Target, a DUF3144 domain-containing protein from Oceanospirillaceae: MSTDENLFDEAFVEATNRLIEIANEMGAKYGDHKMGVAFIYAAARYNAYIAAGSVTDADELAGKRDKAVEYFTDRFRQLYDGNLQDYIANFDEYMGAAAEEEATAETAH

Starting binder, a 120-residue nanobody (VHH): QVQLVESGGGLVQPGGSLRLSCAASGFVNSIFIWSWVRQAPGEGFEWVSSIVARSLIYDGDSAKGRFTTSRDDAKNTLYLQMSNLQPEDTGVYYCATFTRTGQLLSRISWGQGTQVTVSS

This is the structural model for those sequences.
Amino acid sequence: MSTDENLFDEAFVEATNRLIEIANEMGAKYGDHKMGVAFIYAAARYNAYIAAGSVTDADELAGKRDKAVEYFTDRFRQLYDGNLQDYIANFDEYMGAAAEEEATAETAH
Amino acid sequence: QVQLVESGGGLVQPGGSLRLSCAASGFVNSIFIWSWVRQAPGEGFEWVSSIVARSLIYDGDSAKGRFTTSRDDAKNTLYLQMSNLQPEDTGVYYCATFTRTGQLLSRISWGQGTQVTVSS
Repeated sequence: MSTDENLFDEAFVEATNRLIEIANEMGAKYGDHKMGVAFIYAAARYNAYIAAGSVTDADELAGKRDKAVEYFTDRFRQLYDGNLQDYIANFDEYMGAAAEEEATAETAH
Repeated sequence: QVQLVESGGGLVQPGGSLRLSCAASGFVNSIFIWSWVRQAPGEGFEWVSSIVARSLIYDGDSAKGRFTTSRDDAKNTLYLQMSNLQPEDTGVYYCATFTRTGQLLSRISWGQGTQVTVSS
């Protein structure tokens, strides 16, 4: 929809933070790898639902299939790459604190 | 914590160009969403553009075709290059950011704004 609405606002941040918090809870319970795969599946499924909601029937959706896949994968690639670059730039801060917490727990055992 | 200071605003004639700058200081490596937002006199806030994840640019309708958003990581500065300015572009231009605090995003941080006035 052509609007002036800000996609990246407080509501967007609240939504992303809550989803990550849920993923952390599930990762702690079921394993980080399984949760990572589940999260990718959920993202793909929900965005397919969004794409389906933009058309009136299956033939119209089928006609848009290749373009929809290209759009989603291109956007996901850029977001994922940007998040990896953030972890690279802040690696010791993000993972050093986590490693220190884990190392402290090990030395306390 | 990130501090934001906008500059580059001023008076310009219709059709003119300006480049706005938003200098960031403090914990700048954690900036994840970095946006331009403007407020015309007597109006609410209007989103202009964002850079997400360092390189993914999203433009609002007012920016498409006329404004270019970029960042310079060496200078920790966000830019808004505006061209073909019209009186409707008059307003205070703010930059705003959401930073990463580990896996989560912070609450919004705002700059003080810079005035852009487009009139003959």

The site on the target is mostly helical. It comprises an N-terminal loop (T3 to D9), the helical stretch that follows (E10 to N24), and a later helical region (Y71 to Y94), and it mixes hydrophobic side chains such as F8, F12, V13 and L79 with many acidic and polar ones. The nanobody meets it with all three CDRs and some framework residues. Numbering is sequential along each chain rather than by an antibody scheme, and all mutations are in the binder. The structures and binding outcomes described here are computational predictions and have not been measured. Each variant is compared with the parent sequence, meaning the best design up to that point.

N29Q+A53T is predicted to be neutral. In CDR1, Q29 only grazes target D86 and N90, as the asparagine does. In CDR2, T53 keeps the contact with target G82 and extends to L79, while binder F32 and F98 lose contacts elsewhere. The additions and losses may offset one another, and the starting sequence remains the parent.

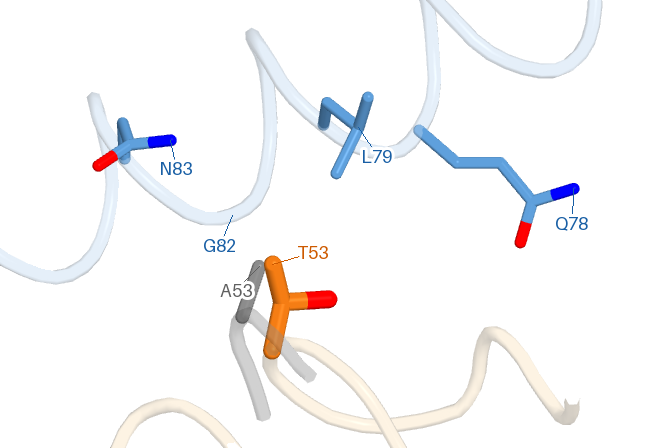
A53T beside target Q78, L79, G82 and N83, with the old side chain in gray, the new one in orange and target residues in blue. Here and below, any dashes link polar atoms that lie close in one sampled model; some don't hold up in repeat predictions, and the text doesn't count them.

Y58W leaves predicted binding about the same. Both rings at this CDR2 position lie against target L7, F8 and R75, but tryptophan lacks the tyrosine's hydrogen bond to R75. The salt bridge from binder R107 to target E10 also disappears. Neither interaction seems essential, and the parent is kept.

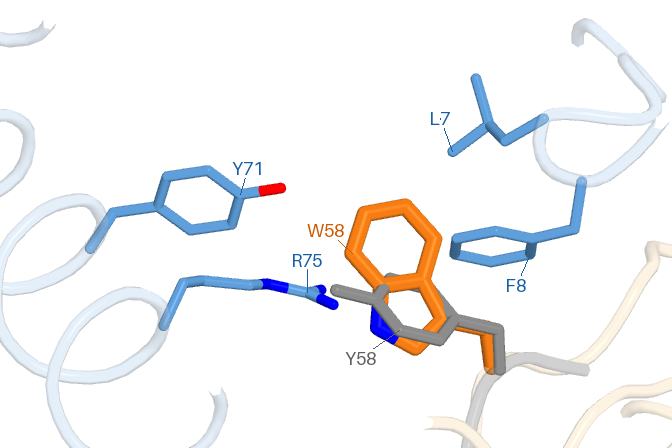
Y58W with target L7, F8, Y71 and R75.

F32L+L104V+L105R gives a predicted loss and is discarded. In the parent, F32 touches target N83, while the two CDR3 leucines cover one helix: L104 at N17, I20 and E21, and L105 at V13, with a backbone hydrogen bond to N17. The variant cannot be placed reliably on the target, so its contacts are unknown and the loss cannot be assigned to any one mutation.

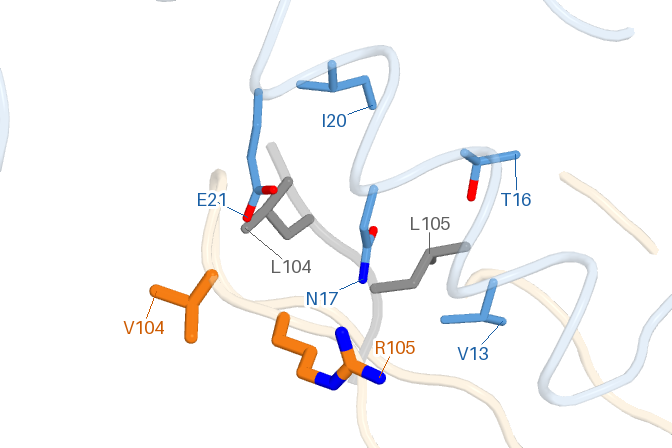
L104V and L105R, laid onto the earlier design's pose, with target V13, T16, N17, I20 and E21.

For Y58Q, the calculation shows no appreciable change. Glutamine still reaches target F8 but gives up L7 and R75, and binder R107 and I108 both lose their contacts with target E10. An aromatic ring at position 58 therefore appears dispensable in this background. The parent is unchanged.

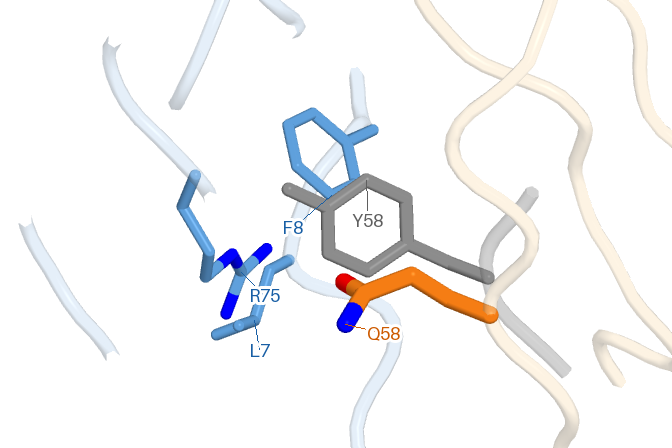
Y58Q with target L7, F8 and R75.

V28T+S30R+R107T is computed to be favorable and becomes the parent sequence. Position 28 has no persistent target contact as either residue. S30 only brushes target D86, whereas the longer, positively charged R30 forms a salt bridge with E93, and neighboring binder N29 gains a hydrogen bond to target N90. In CDR3, T107 gives up the arginine's salt bridge with target E10. Better pairing of CDR1 with the acidic helix is a plausible reason for the gain, although no variant separates the three mutations.

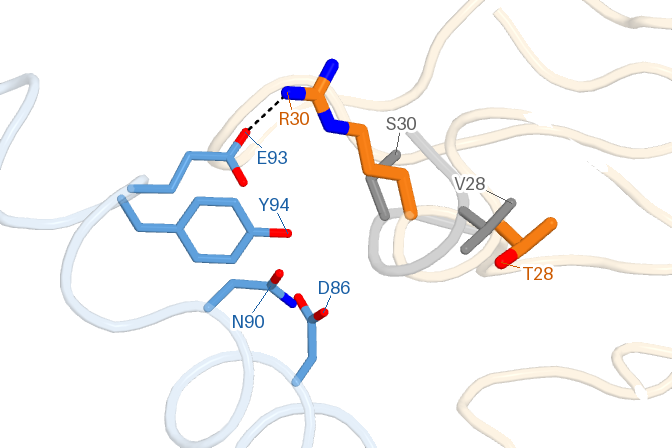
S30R and V28T with target D86, N90, E93 and Y94.

I57L+G102V is disfavored by the calculation and is not retained. Both original residues sit at the margin of the interface, I57 of CDR2 near target R75 and G102 of CDR3 near Y94. No dependable complex is obtained for the variant, so contacts do not explain the result. Glycine permits backbone angles that valine resists, and an altered CDR3 shape is one possibility, but I57L could also contribute.

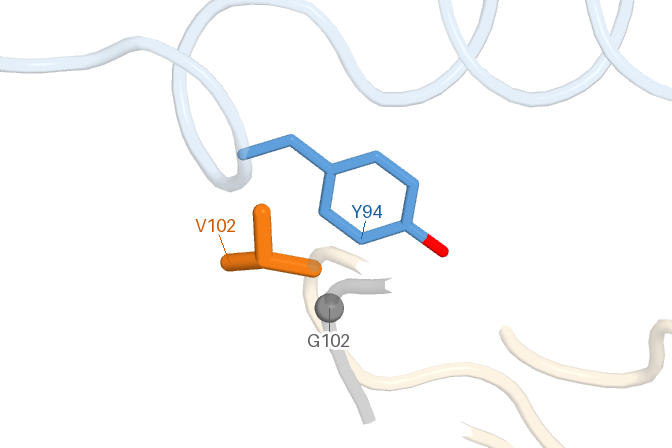
G102V near target Y94.

L105R alone produces a large predicted loss, and the parent stands. The leucine rests against target V13 while its backbone hydrogen bonds to N17; with arginine, the binding arrangement becomes uncertain. The likely difficulty is that a charged group is costly to place against a nonpolar patch, even on a target that is acidic overall.

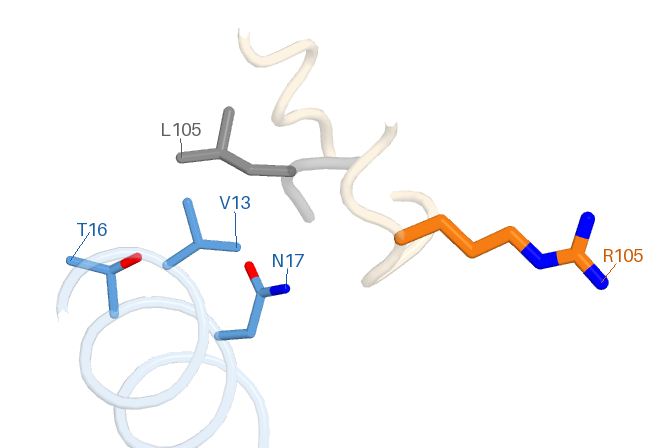
L105R, laid onto the earlier design's pose, with target V13, T16 and N17.

F32M+Y58W yields a predicted gain, and both mutations are carried forward. The flexible methionine in CDR1 lies along target D86, whereas the phenylalanine touches N83. In this parent Y58 contacts only target L7 and F8, and the broader tryptophan adds R75. Binder L104 and I108 also pick up contacts with target E21 and E10, respectively. Since Y58W alone is neutral in the starting sequence, the benefit may come from M32, from the pair, or from the changed background.

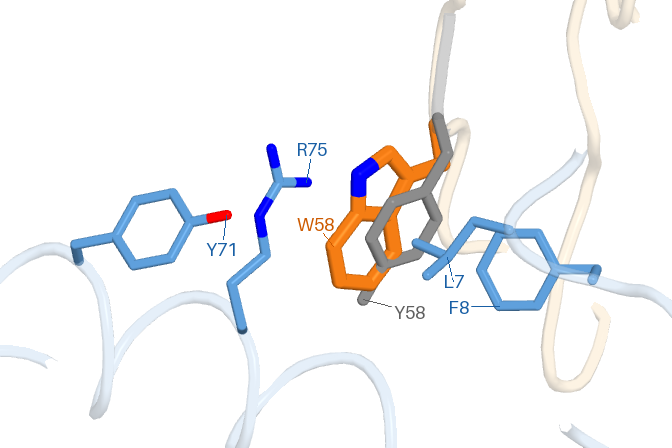
Y58W with target L7, F8, Y71 and R75.

L104Y is a better predicted binder and takes over as the parent. Tyrosine preserves the leucine's contacts with target N17, I20 and E21 and adds a hydrogen bond to N24. It probably suits this mixed surface because its ring can cover I20 while its hydroxyl reaches a polar partner farther along the helix. Nearby, binder F98 and I108 lose their packing against target E10, and I108 makes a backbone hydrogen bond to it instead.

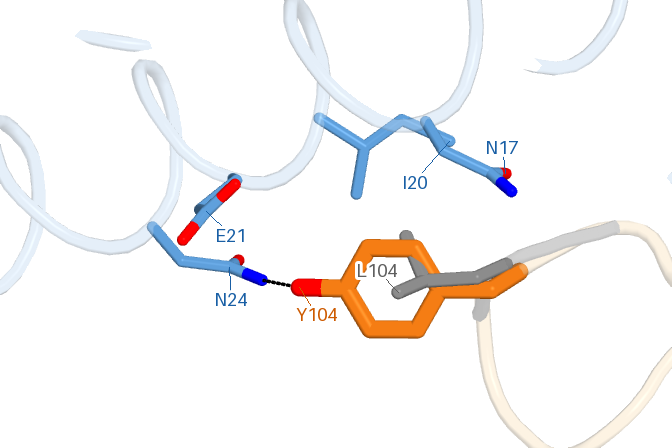
L104Y with target N17, I20, E21 and N24.

R100L is computed to make little difference and is not adopted. This CDR3 arginine forms salt bridges with target D86 and E93 and hydrogen bonds to N90 and Y94, whereas leucine retains only nonpolar contact with D86. Binder R54 gains a contact with target Q85. The contacts do not readily explain such tolerance, though exposed polar interactions often contribute little once the cost of displacing water is paid.

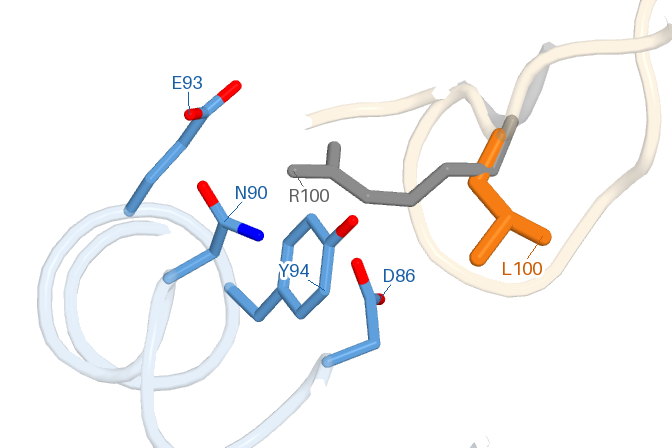
R100L with target D86, N90, E93 and Y94.

S50V is predicted to be deleterious, so serine stays. Both residues contact target F8 from the base of CDR2, and the variant even adds a hydrogen bond from binder S55 to the backbone of target Q78 and a contact between binder I108 and target E10. These changes do not account for the loss. The branched valine may be too bulky for the space beside F8, despite its hydrophobic character.

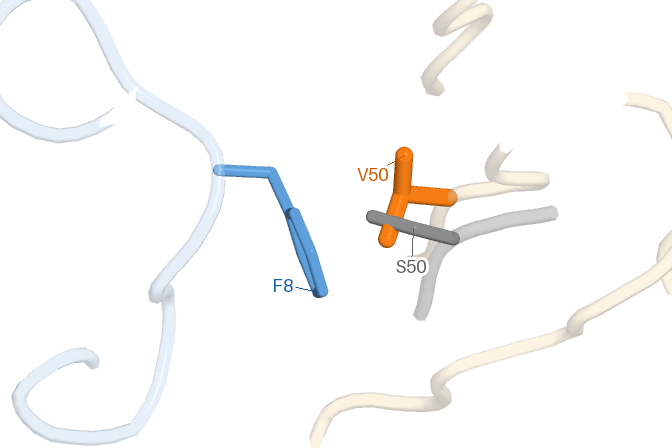
S50V beside target F8.

With F98Y+Y104D, the calculation gives a large loss, and the pair is dropped. In CDR3, Y98 keeps the phenylalanine's contacts with target D9 and V13 and adds a hydrogen bond to the E10 backbone. D104 touches only target N17, giving up I20, E21 and the hydrogen bond to N24, and binder L105 loses target T16. Replacing a ring with a short carboxylate near the acidic E21 is the more obvious liability, but neither mutation is tested alone.

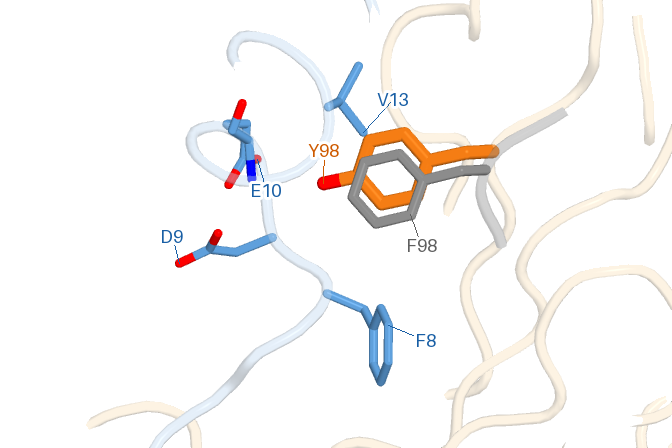
F98Y with target F8, D9, E10 and V13.

F98I is favored by the calculation and joins the parent sequence. Isoleucine keeps target V13 and exchanges D9 for F8, so both of its partners are now hydrophobic. Binder I108 settles against target D9 and E10, losing its backbone hydrogen bond to E10. The compact, branched side chain appears to fit between F8 and V13 better than the ring does.

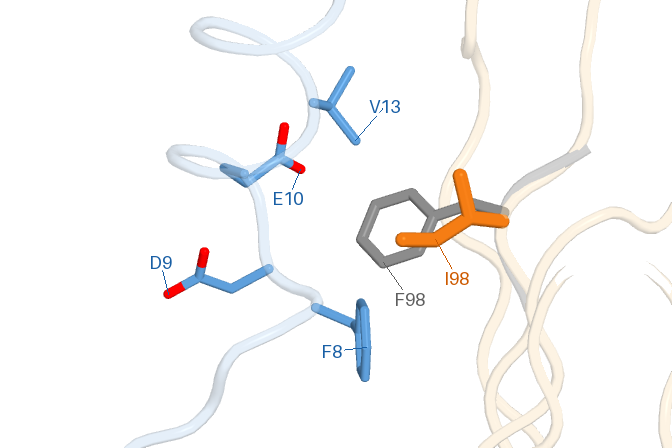
F98I with target F8, D9, E10 and V13.

L56H has no clear predicted effect, and leucine is kept. L56 in CDR2 spans target R75, Q78 and L79. Histidine stays against Q78 and hydrogen bonds to its backbone and to target D81, while binder W58 shifts from target L7 toward Q78 and L79. Polar interactions seem to replace nonpolar ones here at roughly equal value.

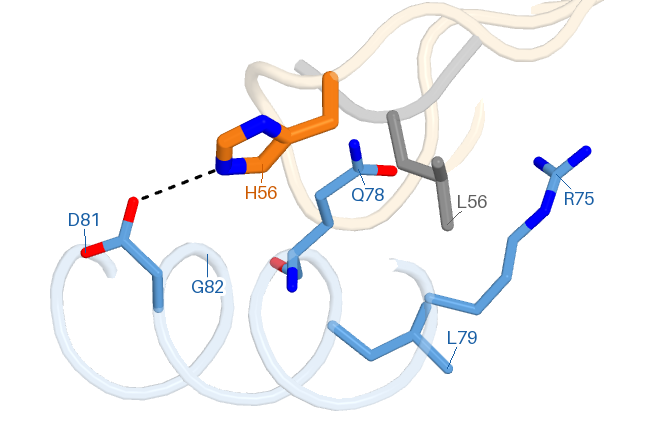
L56H with target R75, Q78, L79, D81 and G82.

L105S is a much poorer predicted binder and is set aside. In this parent, the leucine nestles among target F12, V13 and T16 and retains its backbone hydrogen bond to N17. Serine keeps only a marginal contact with N17. New contacts appear elsewhere, but binder V52 and A53 lose target L79 and G82, suggesting a broader shift of the nanobody. As serine is small and uncharged, the result points to a need for the leucine's hydrophobic bulk, beyond simply avoiding charge.

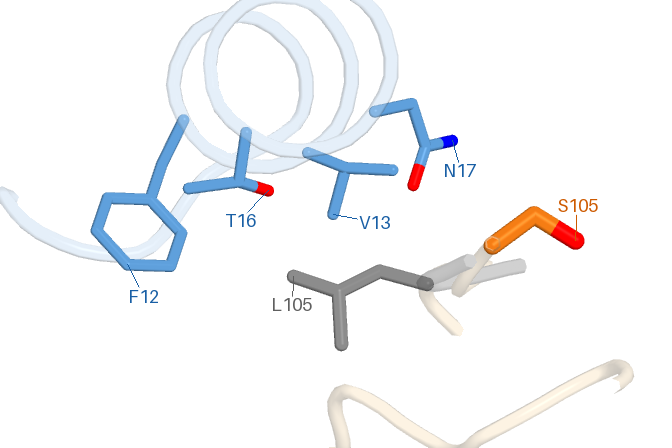
L105S with target F12, V13, T16 and N17.

L105R+S106D is computed to be strongly unfavorable, leaving the parent in place. R105 touches target N17 but none of F12, V13 and T16. D106, replacing a serine that skims target V13, now makes the backbone hydrogen bond to N17. Binder V52 and L56 lose target L79, and the salt bridge from binder R100 to target E93 breaks. The outcome agrees with that of L105R alone, and the adjacent aspartate offers no rescue.

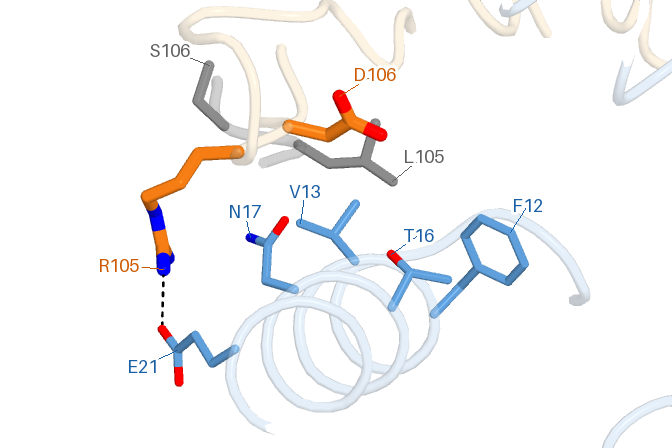
L105R and S106D with target F12, V13, T16, N17 and E21.

The best design overall carries V28T+S30R+F32M+Y58W+F98I+L104Y+R107T. It has a confidently modelled interface and is a far better predicted binder than the starting sequence.

Final sequence: QVQLVESGGGLVQPGGSLRLSCAASGFTNRIMIWSWVRQAPGEGFEWVSSIVARSLIWDGDSAKGRFTTSRDDAKNTLYLQMSNLQPEDTGVYYCATITRTGQYLSTISWGQGTQVTVSS

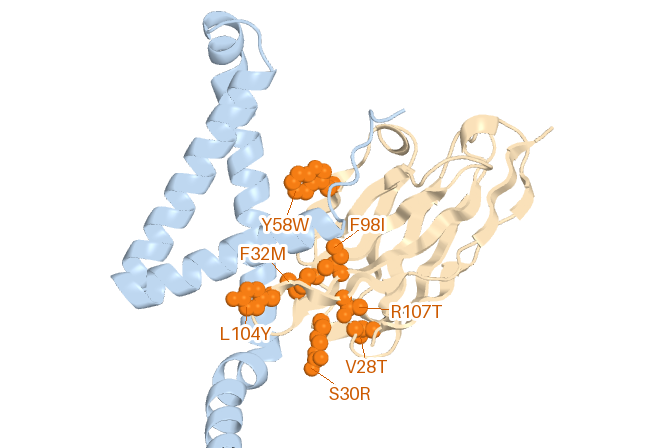
The final complex, with the target in pale blue, the binder in pale orange and the side chains that differ from the start as orange spheres.

For this target, the predictions favor a hydrophobic center with polar interactions around it. CDR3 provides the clearest preferences: leucine at binder position 105 against target F12, V13 and T16, isoleucine at 98 between F8 and V13, and tyrosine at 104 to cover I20 and reach N24. Target F8 is further surrounded by binder I33, W47, V52, W58 and S50, where the small serine is preferred to valine. At the acidic edge, binder R30 opposite target E93 and M32 against D86 belong to favorable combinations, although their individual contributions are unresolved. Binder positions 56, 58 and 100 tolerate the substitutions tried, so an extra hydrogen bond or salt bridge does not by itself imply stronger predicted binding.

The calculations argue most firmly against arginine or serine at binder position 105, and also against valine at 50. Aspartate at 104 and valine at 102 warrant caution, with the reservation that each is seen only alongside another mutation.